Biochemist: The target is a FIMAH domain-containing protein from Bacillaceae: MKVLVEDFEEAGEFTSDNAAHSLNMHLTAVERFENQEAAEKVINHMNSFKLLLDQQKDNELISENAYETLQSASDILIDQWE

The starting nanobody, numbered sequentially, is: DVQLQASGGGSVQAGGSLRLSCVASQNIFNFFTLGWYRQVPGSQRERVALIPGRNINYAGSVEGRFTISRDNAKNSIYLQMNNLKPEDSAVYYCRAGGLREYWGQGTQVTVSS

Modelled complex:
Amino acid sequence: MKVLVEDFEEAGEFTSDNAAHSLNMHLTAVERFENQEAAEKVINHMNSFKLLLDQQKDNELISENAYETLQSASDILIDQWE
Amino acid sequence: DVQLQASGGGSVQAGGSLRLSCVASQNIFNFFTLGWYRQVPGSQRERVALIPGRNINYAGSVEGRFTISRDNAKNSIYLQMNNLKPEDSAVYYCRAGGLREYWGQGTQVTVSS
Repeated sequence: MKVLVEDFEEAGEFTSDNAAHSLNMHLTAVERFENQEAAEKVINHMNSFKLLLDQQKDNELISENAYETLQSASDILIDQWE
Repeated sequence: DVQLQASGGGSVQAGGSLRLSCVASQNIFNFFTLGWYRQVPGSQRERVALIPGRNINYAGSVEGRFTISRDNAKNSIYLQMNNLKPEDSAVYYCRAGGLREYWGQGTQVTVSS
């Protein structure tokens, strides 16, 4: 997940570095729960991540392309832990 | 495991063209980002061209000269390199980004003046 955020940031798909950084900070926390094999926490924090994506989209901080792609990737990650 | 096999490198004179190919061991629809990077000895690997989602992005130094493309039926990613310059000489790596990233082994491109 973090590599995708970095790819979109490098491609200029965020309007500010803070928008991409905020997503990566959240994903760092998710990676910690993945390493603990805490499936419920992984799913709950990934749902929170999807809400952050919605907020960034509503505030024009993220492109439609990056938003849709990261939402799709989030759904796949959540499915792997359910 | 995902395996990426890069090919098509070689030697060419300045102003020449090369086409790099990268074949994936899985359906490339499974990836969210596809791209080409390059590295000269002693330097960090740098982005050349990227397909992040539905977009295409080029490094400024190659824009207008290089074209990235994909052929989903062949599980392949291509880099058409035109008007090559000596500073384009490097090892070129293909990359696929999913929930994690995967790299090919690289192919050497050498451009002589």

Structural biologist: Every structure here is modelled, and every judgment of binding is a prediction from that model, not a measurement.

Biochemist: Should F32Y+R54Q+G97W be avoided?

Structural biologist: Yes, predicted binding drops sharply. Originally, Phe32 in CDR1 rests against target Leu4, Thr69, Ser72, Ala73 and Ile76, Arg54 in CDR2 pairs with target Glu68, and Gly97 in CDR3 grazes target Leu4. The mutant cannot be placed reliably, and no single swap can be blamed. The starting design remains the template, the best so far on which each mutant is built.

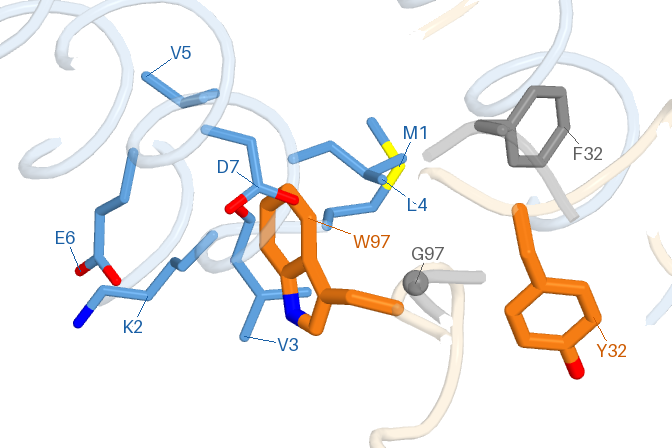
F32Y+G97W laid onto the earlier pose near target Met1 through Asp7, with old side chains gray, new ones orange and target residues blue. The close-ups each come from a single predicted structure, whose polar contacts are dashed; a bond that most other predictions lack is treated as absent in the text.

Biochemist: Verdict on P52I?

Structural biologist: Predicted to be beneficial. Like proline, isoleucine at this CDR2 position touches target Phe8 and hydrogen-bonds through its backbone to target Asn65, but it also packs against target Asp7. That extra coverage seemingly outweighs losing binder Thr33's hydrogen bond to Asp7. Ile52 joins the template.

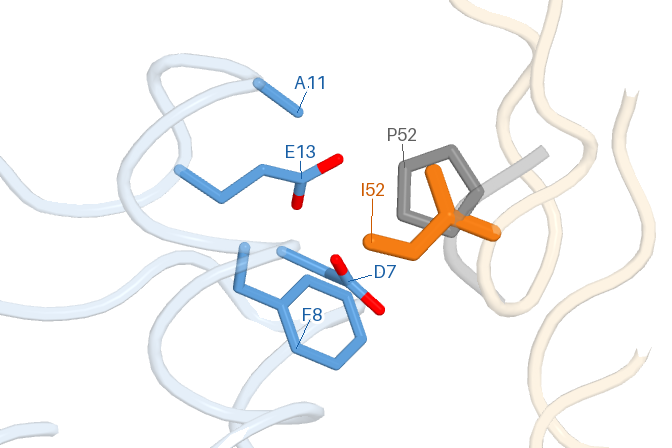
P52I with target Asp7, Phe8, Ala11 and Glu13.

Biochemist: Does L99P help or hurt?

Structural biologist: It hurts badly in the model. Leu99 in CDR3 covers a hydrophobic patch of target Met1, Ala73, Ile76 and Leu77. Proline keeps the backbone hydrogen bond to Met1 but gives up that packing, which probably explains the loss.

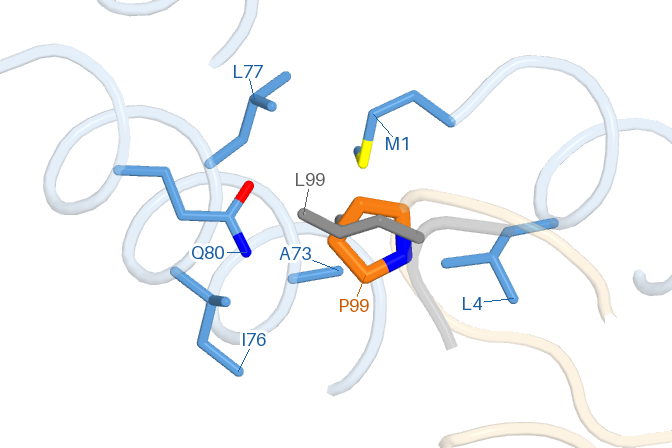
L99P with target Met1, Ala73, Ile76 and Leu77.

Biochemist: Would one anticipate T33K binding less well than the template?

Structural biologist: Yes, weaker binding is expected. Thr33 in CDR1 only skims target Leu4 and Asp7, whereas lysine presses on both and forms a salt bridge with Asp7. However, binder Glu101 now lies near the likewise negative Asp7, and binder Leu99 loses its backbone bond to target Met1. Those costs may exceed the gain.

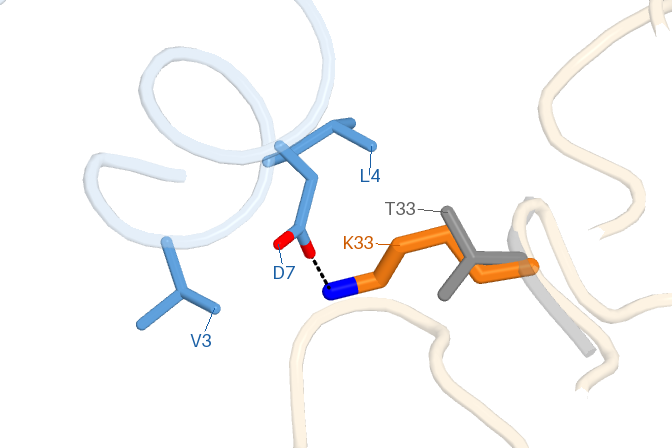
T33K with target Val3, Leu4 and Asp7.

Biochemist: How would N55G change engagement with the target?

Structural biologist: Predicted engagement is about unchanged. Asn55 in CDR2 hydrogen-bonds to target Glu13, while glycine merely brushes target Asn65, against which binder Arg54 stops packing. The Glu13 bond looks dispensable, though the template keeps Asn55.

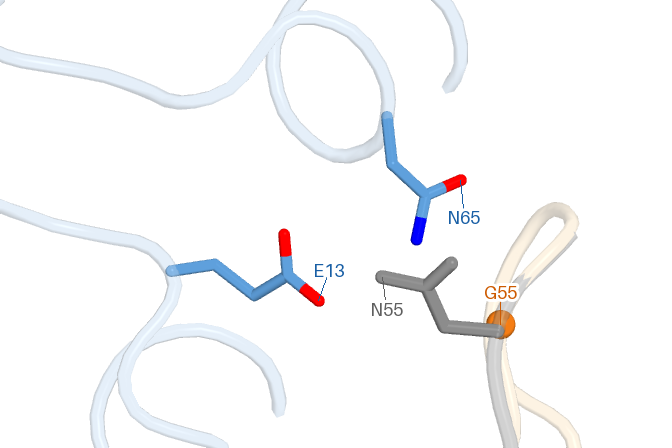
N55G with target Glu13 and Asn65.

Biochemist: Should N55H be avoided?

Structural biologist: Not necessarily; it is computed as neutral. Histidine preserves the hydrogen bond to target Glu13 and both bonds to and leans on target Asn65. The added contacts bring no clear advantage, so the swap is not kept.

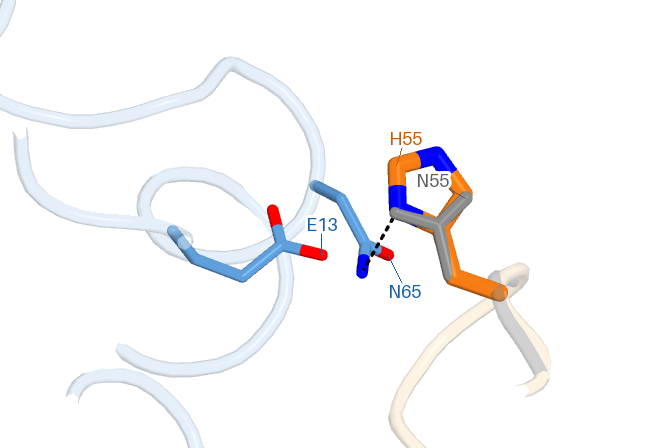
N55H with target Glu13 and Asn65.

Biochemist: Verdict on G53H?

Structural biologist: Strongly detrimental, by prediction. Gly53 in CDR2 lies just within reach of target Phe8, Asn65 and Thr69. Histidine settles against Asn65, while binder Arg54 loses its packing there. Perhaps space is tight, or the loop needs glycine's backbone freedom.

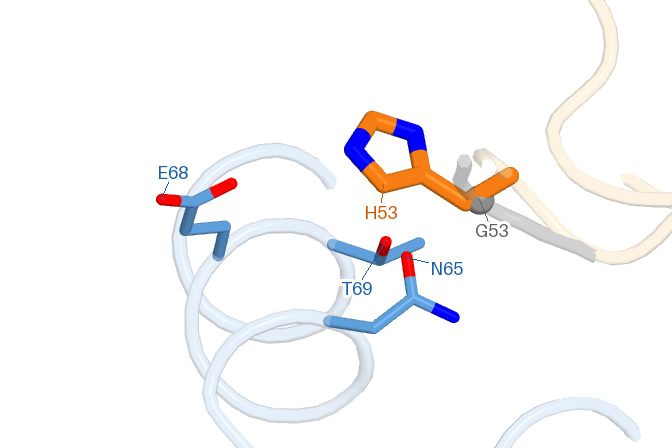
G53H with target Asn65, Glu68 and Thr69.

Biochemist: Does N55Y help or hurt?

Structural biologist: It hurts predicted binding greatly. Tyrosine trades the hydrogen bond to target Glu13 for packing against target Asn65. Glycine loses that bond harmlessly and histidine makes similar packing, so the contacts do not explain this drop.

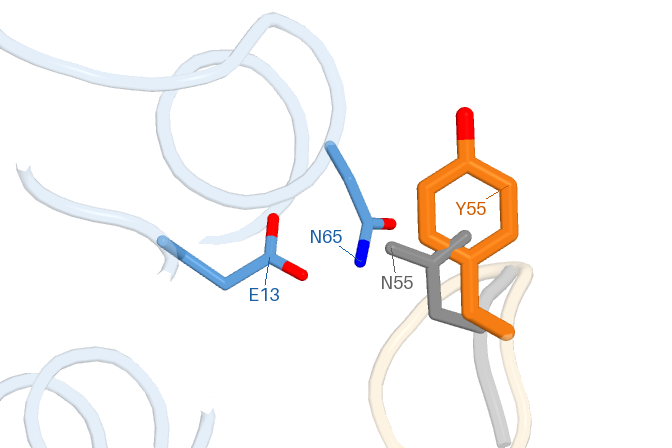
N55Y with target Glu13 and Asn65.

Biochemist: Would one expect weaker binding from G53L than from the template?

Structural biologist: Yes, far weaker binding is expected. Glycine fits beside target Asn65 and Thr69, but with leucine no dependable binding arrangement emerges. Together with histidine, this suggests that the position tolerates bulk poorly, whether polar or hydrophobic.

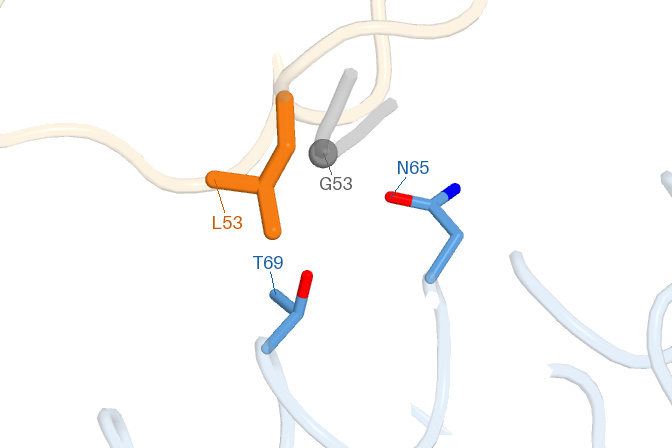
G53L laid onto the earlier pose, with target Asn65 and Thr69.

Biochemist: How would T33I change engagement?

Structural biologist: It weakens modelled engagement. Isoleucine turns light contact with target Leu4 and Asp7 into real packing. Yet, as with lysine, binder Glu101 ends up near Asp7 and binder Leu99 loses its backbone bond to target Met1. Larger residues here may disturb how CDR3 sits.

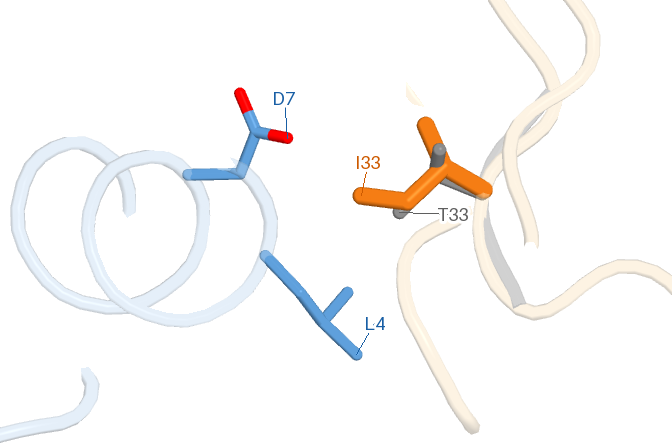
T33I with target Leu4 and Asp7.

Biochemist: Should I52W be avoided?

Structural biologist: Yes, computed binding falls steeply. Binder Ile52 fits against target Asp7 and Phe8, whereas the tryptophan mutant has no trustworthy placement. Its double ring is probably too large for a site that accepts proline and isoleucine.

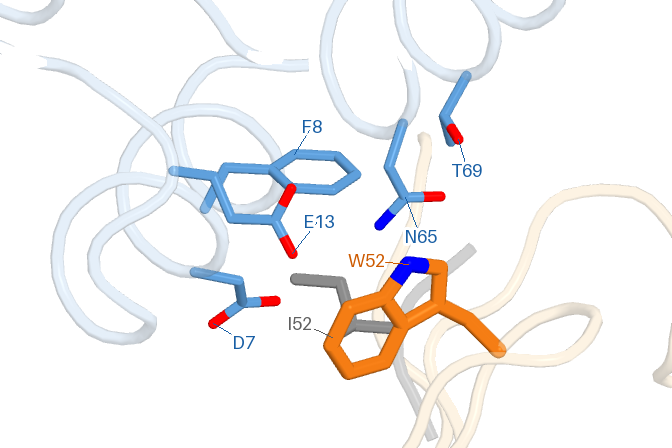
I52W laid onto the earlier pose, with target Asp7, Phe8 and Asn65.

Biochemist: Verdict on F29S+N30T+G97L?

Structural biologist: Beneficial in the prediction, and all three enter the template. CDR1 positions 29 and 30 make no lasting target contact before or after. Leu97 in CDR3 reaches target Val3 and Leu4, where glycine has no steady hold, and binder Thr33 regains its hydrogen bond to target Asp7. Meanwhile, binder Phe32 leaves target Ser72, and binder Leu99 loses target Ala73 and its backbone bond to target Met1. The new hydrophobic contact is a plausible cause, but no mutant separates the three swaps.

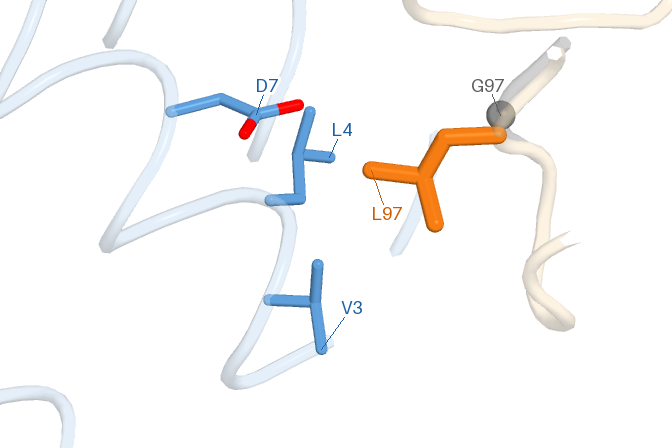
G97L with target Val3, Leu4 and Asp7.

Biochemist: Does L50N help or hurt?

Structural biologist: It helps predicted binding and is carried forward. Leu50 in CDR2 lies against target Asp7, while asparagine makes no persistent contact. The salt bridge from framework Arg47 to target Glu10 also goes, as does packing of binder Ile52 and Asn57 against target Ala11. These losses cannot explain a gain, though removing a greasy group from beside a charge might.

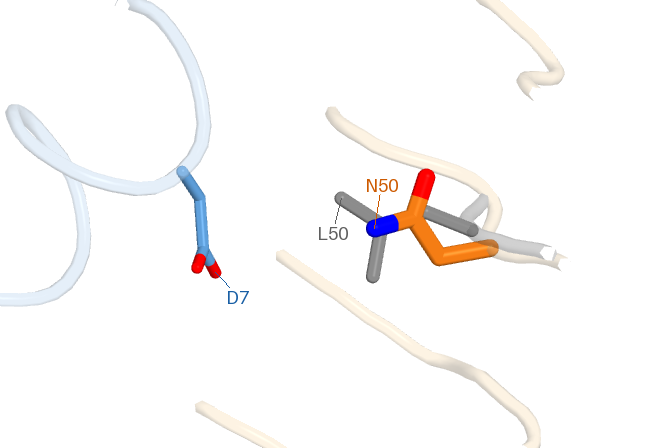
L50N with target Asp7.

Biochemist: Would one anticipate I52P binding less well than the template?

Structural biologist: No, comparable binding is predicted. Restoring proline keeps the contacts with target Phe8 and Asn65 but drops target Asp7. Binder Thr33 now packs against Asp7, and binder Asn57 against target Ala11, possibly compensating. Isoleucine stays, but its advantage apparently depends on its surroundings.

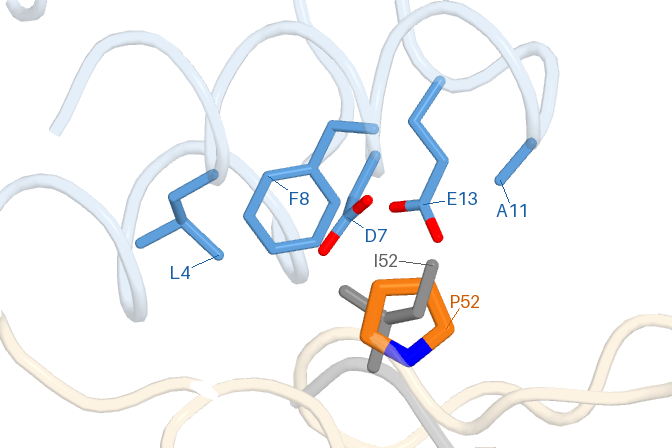
I52P with target Asp7, Phe8 and Ala11.

Biochemist: How would F32L+T33L+L99W change engagement?

Structural biologist: It severely weakens predicted engagement, leaving the pose uncertain. The swaps simultaneously alter binder Phe32, which covers target Leu4, Thr69, Ala73 and Ile76, binder Thr33, bonded to target Asp7, and binder Leu99, on target Met1, Ile76 and Leu77. Their individual effects cannot be untangled.

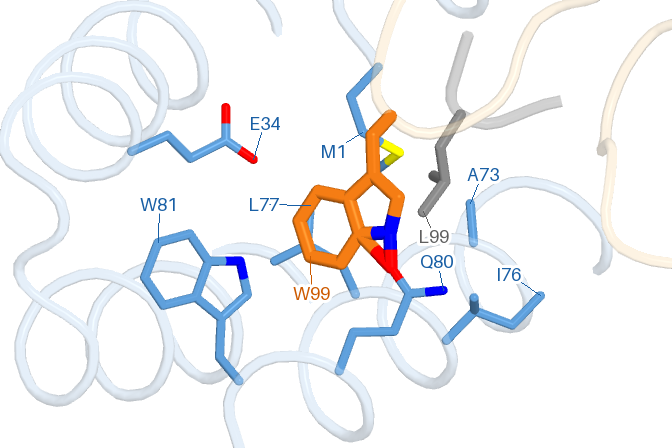
L99W with target Met1, Ala73, Ile76 and Leu77.

Biochemist: Should R54Y be avoided?

Structural biologist: Not necessarily; the prediction is neutral. Tyrosine forfeits arginine's salt bridge with target Glu68, but retains the packing and backbone bond with target Asn65 and adds a hydrogen bond to that residue's main chain. The charge therefore seems replaceable. Arg54 stays in the template.

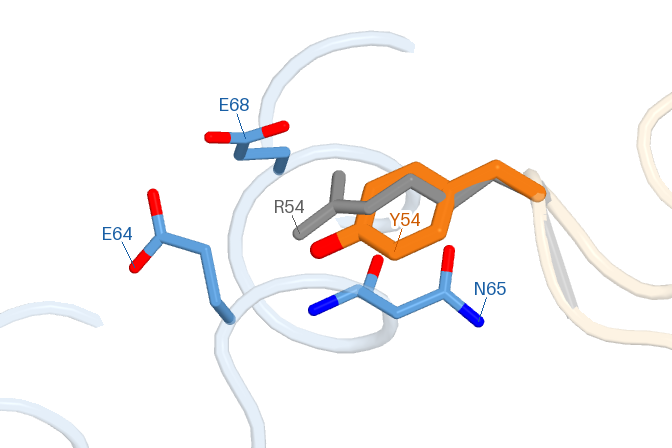
R54Y with target Glu64, Asn65 and Glu68.

Biochemist: Verdict on F32E?

Structural biologist: Highly detrimental in the model. Glutamate still meets target Leu4 and Thr69 but loses the ring's hold on target Ala73 and Ile76. Binder Arg54 and Leu99 also lose packing with target Asn65 and Met1, respectively. Burying a charge on this largely nonpolar surface is probably costly.

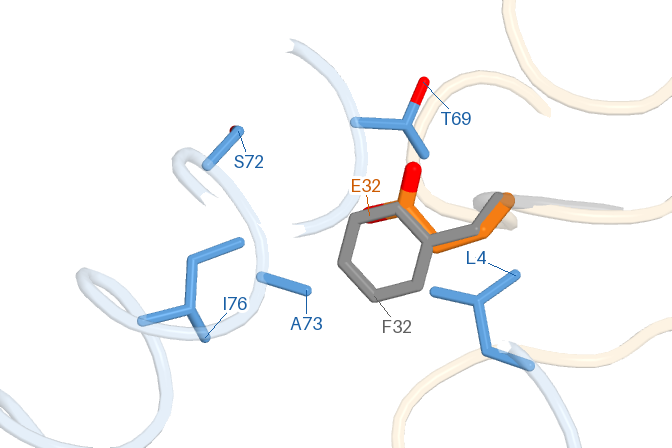
F32E with target Leu4, Thr69, Ala73 and Ile76.

Biochemist: Does F32T+R54M+N57I help or hurt?

Structural biologist: It is predicted to hurt greatly, and no convincing complex emerges. The binder loses Phe32's ring, Arg54's charge opposite target Glu68, and Asn57, a CDR2 residue that scarcely reaches target Ala11. Losing the ring is a reasonable suspect, but that swap is not isolated.

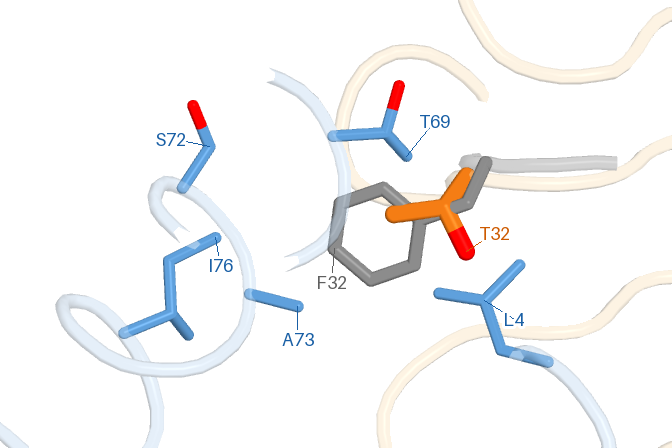
F32T with target Leu4, Thr69, Ala73 and Ile76.

Biochemist: Would one expect L99F to bind less well than the template?

Structural biologist: No, similar binding is expected. Phenylalanine covers target Met1, Ile76 and Leu77 as leucine does, and adds target Ala73. Binder Phe32 loses packing with Ile76, however, and binder Arg54 with target Asn65, perhaps cancelling the gain. Leu99 stays.

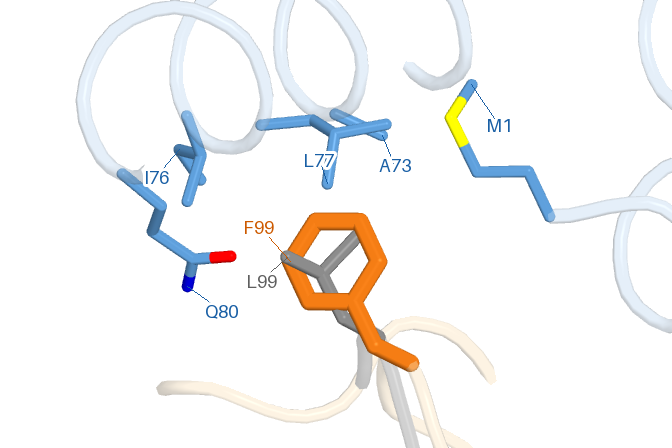
L99F with target Met1, Ala73, Ile76 and Leu77.

Biochemist: Which design comes out best overall?

Structural biologist: The one carrying F29S+N30T+L50N+P52I+G97L. It has a confidently modelled interface and is predicted to bind far better than the start: DVQLQASGGGSVQAGGSLRLSCVASQNISTFFTLGWYRQVPGSQRERVANIIGRNINYAGSVEGRFTISRDNAKNSIYLQMNNLKPEDSAVYYCRALGLREYWGQGTQVTVSS

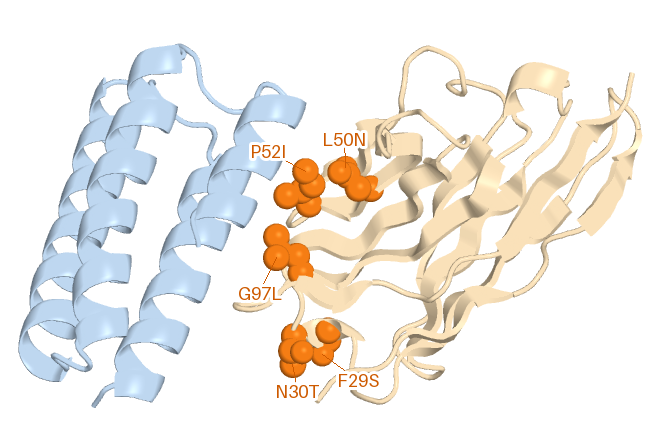
The final complex, with the target pale blue, the binder pale orange and side chains that differ from the start as orange spheres.

Biochemist: What does this target want from a binder?

Structural biologist: The predictions favor hydrophobic coverage: binder Phe32 on target Leu4, Thr69, Ala73 and Ile76, leucine or phenylalanine at 99 on target Met1, Ile76 and Leu77, and possibly leucine at 97 on target Val3 and Leu4. Isoleucine or proline at 52 suits target Phe8.

Around target Asp7, they favor polar binder residues: a small, hydrogen-bonding Thr33 and asparagine over leucine at 50. Binder Arg95 supplies a salt bridge there, though no swap tests it. Near target Asn65, binder position 53 does best as glycine, while 54 accepts arginine or tyrosine and 55 accepts asparagine, glycine or histidine.

In the binder, the predictions argue against glutamate at 32, larger residues at 33 or 53, tryptophan at 52, tyrosine at 55 and proline at 99.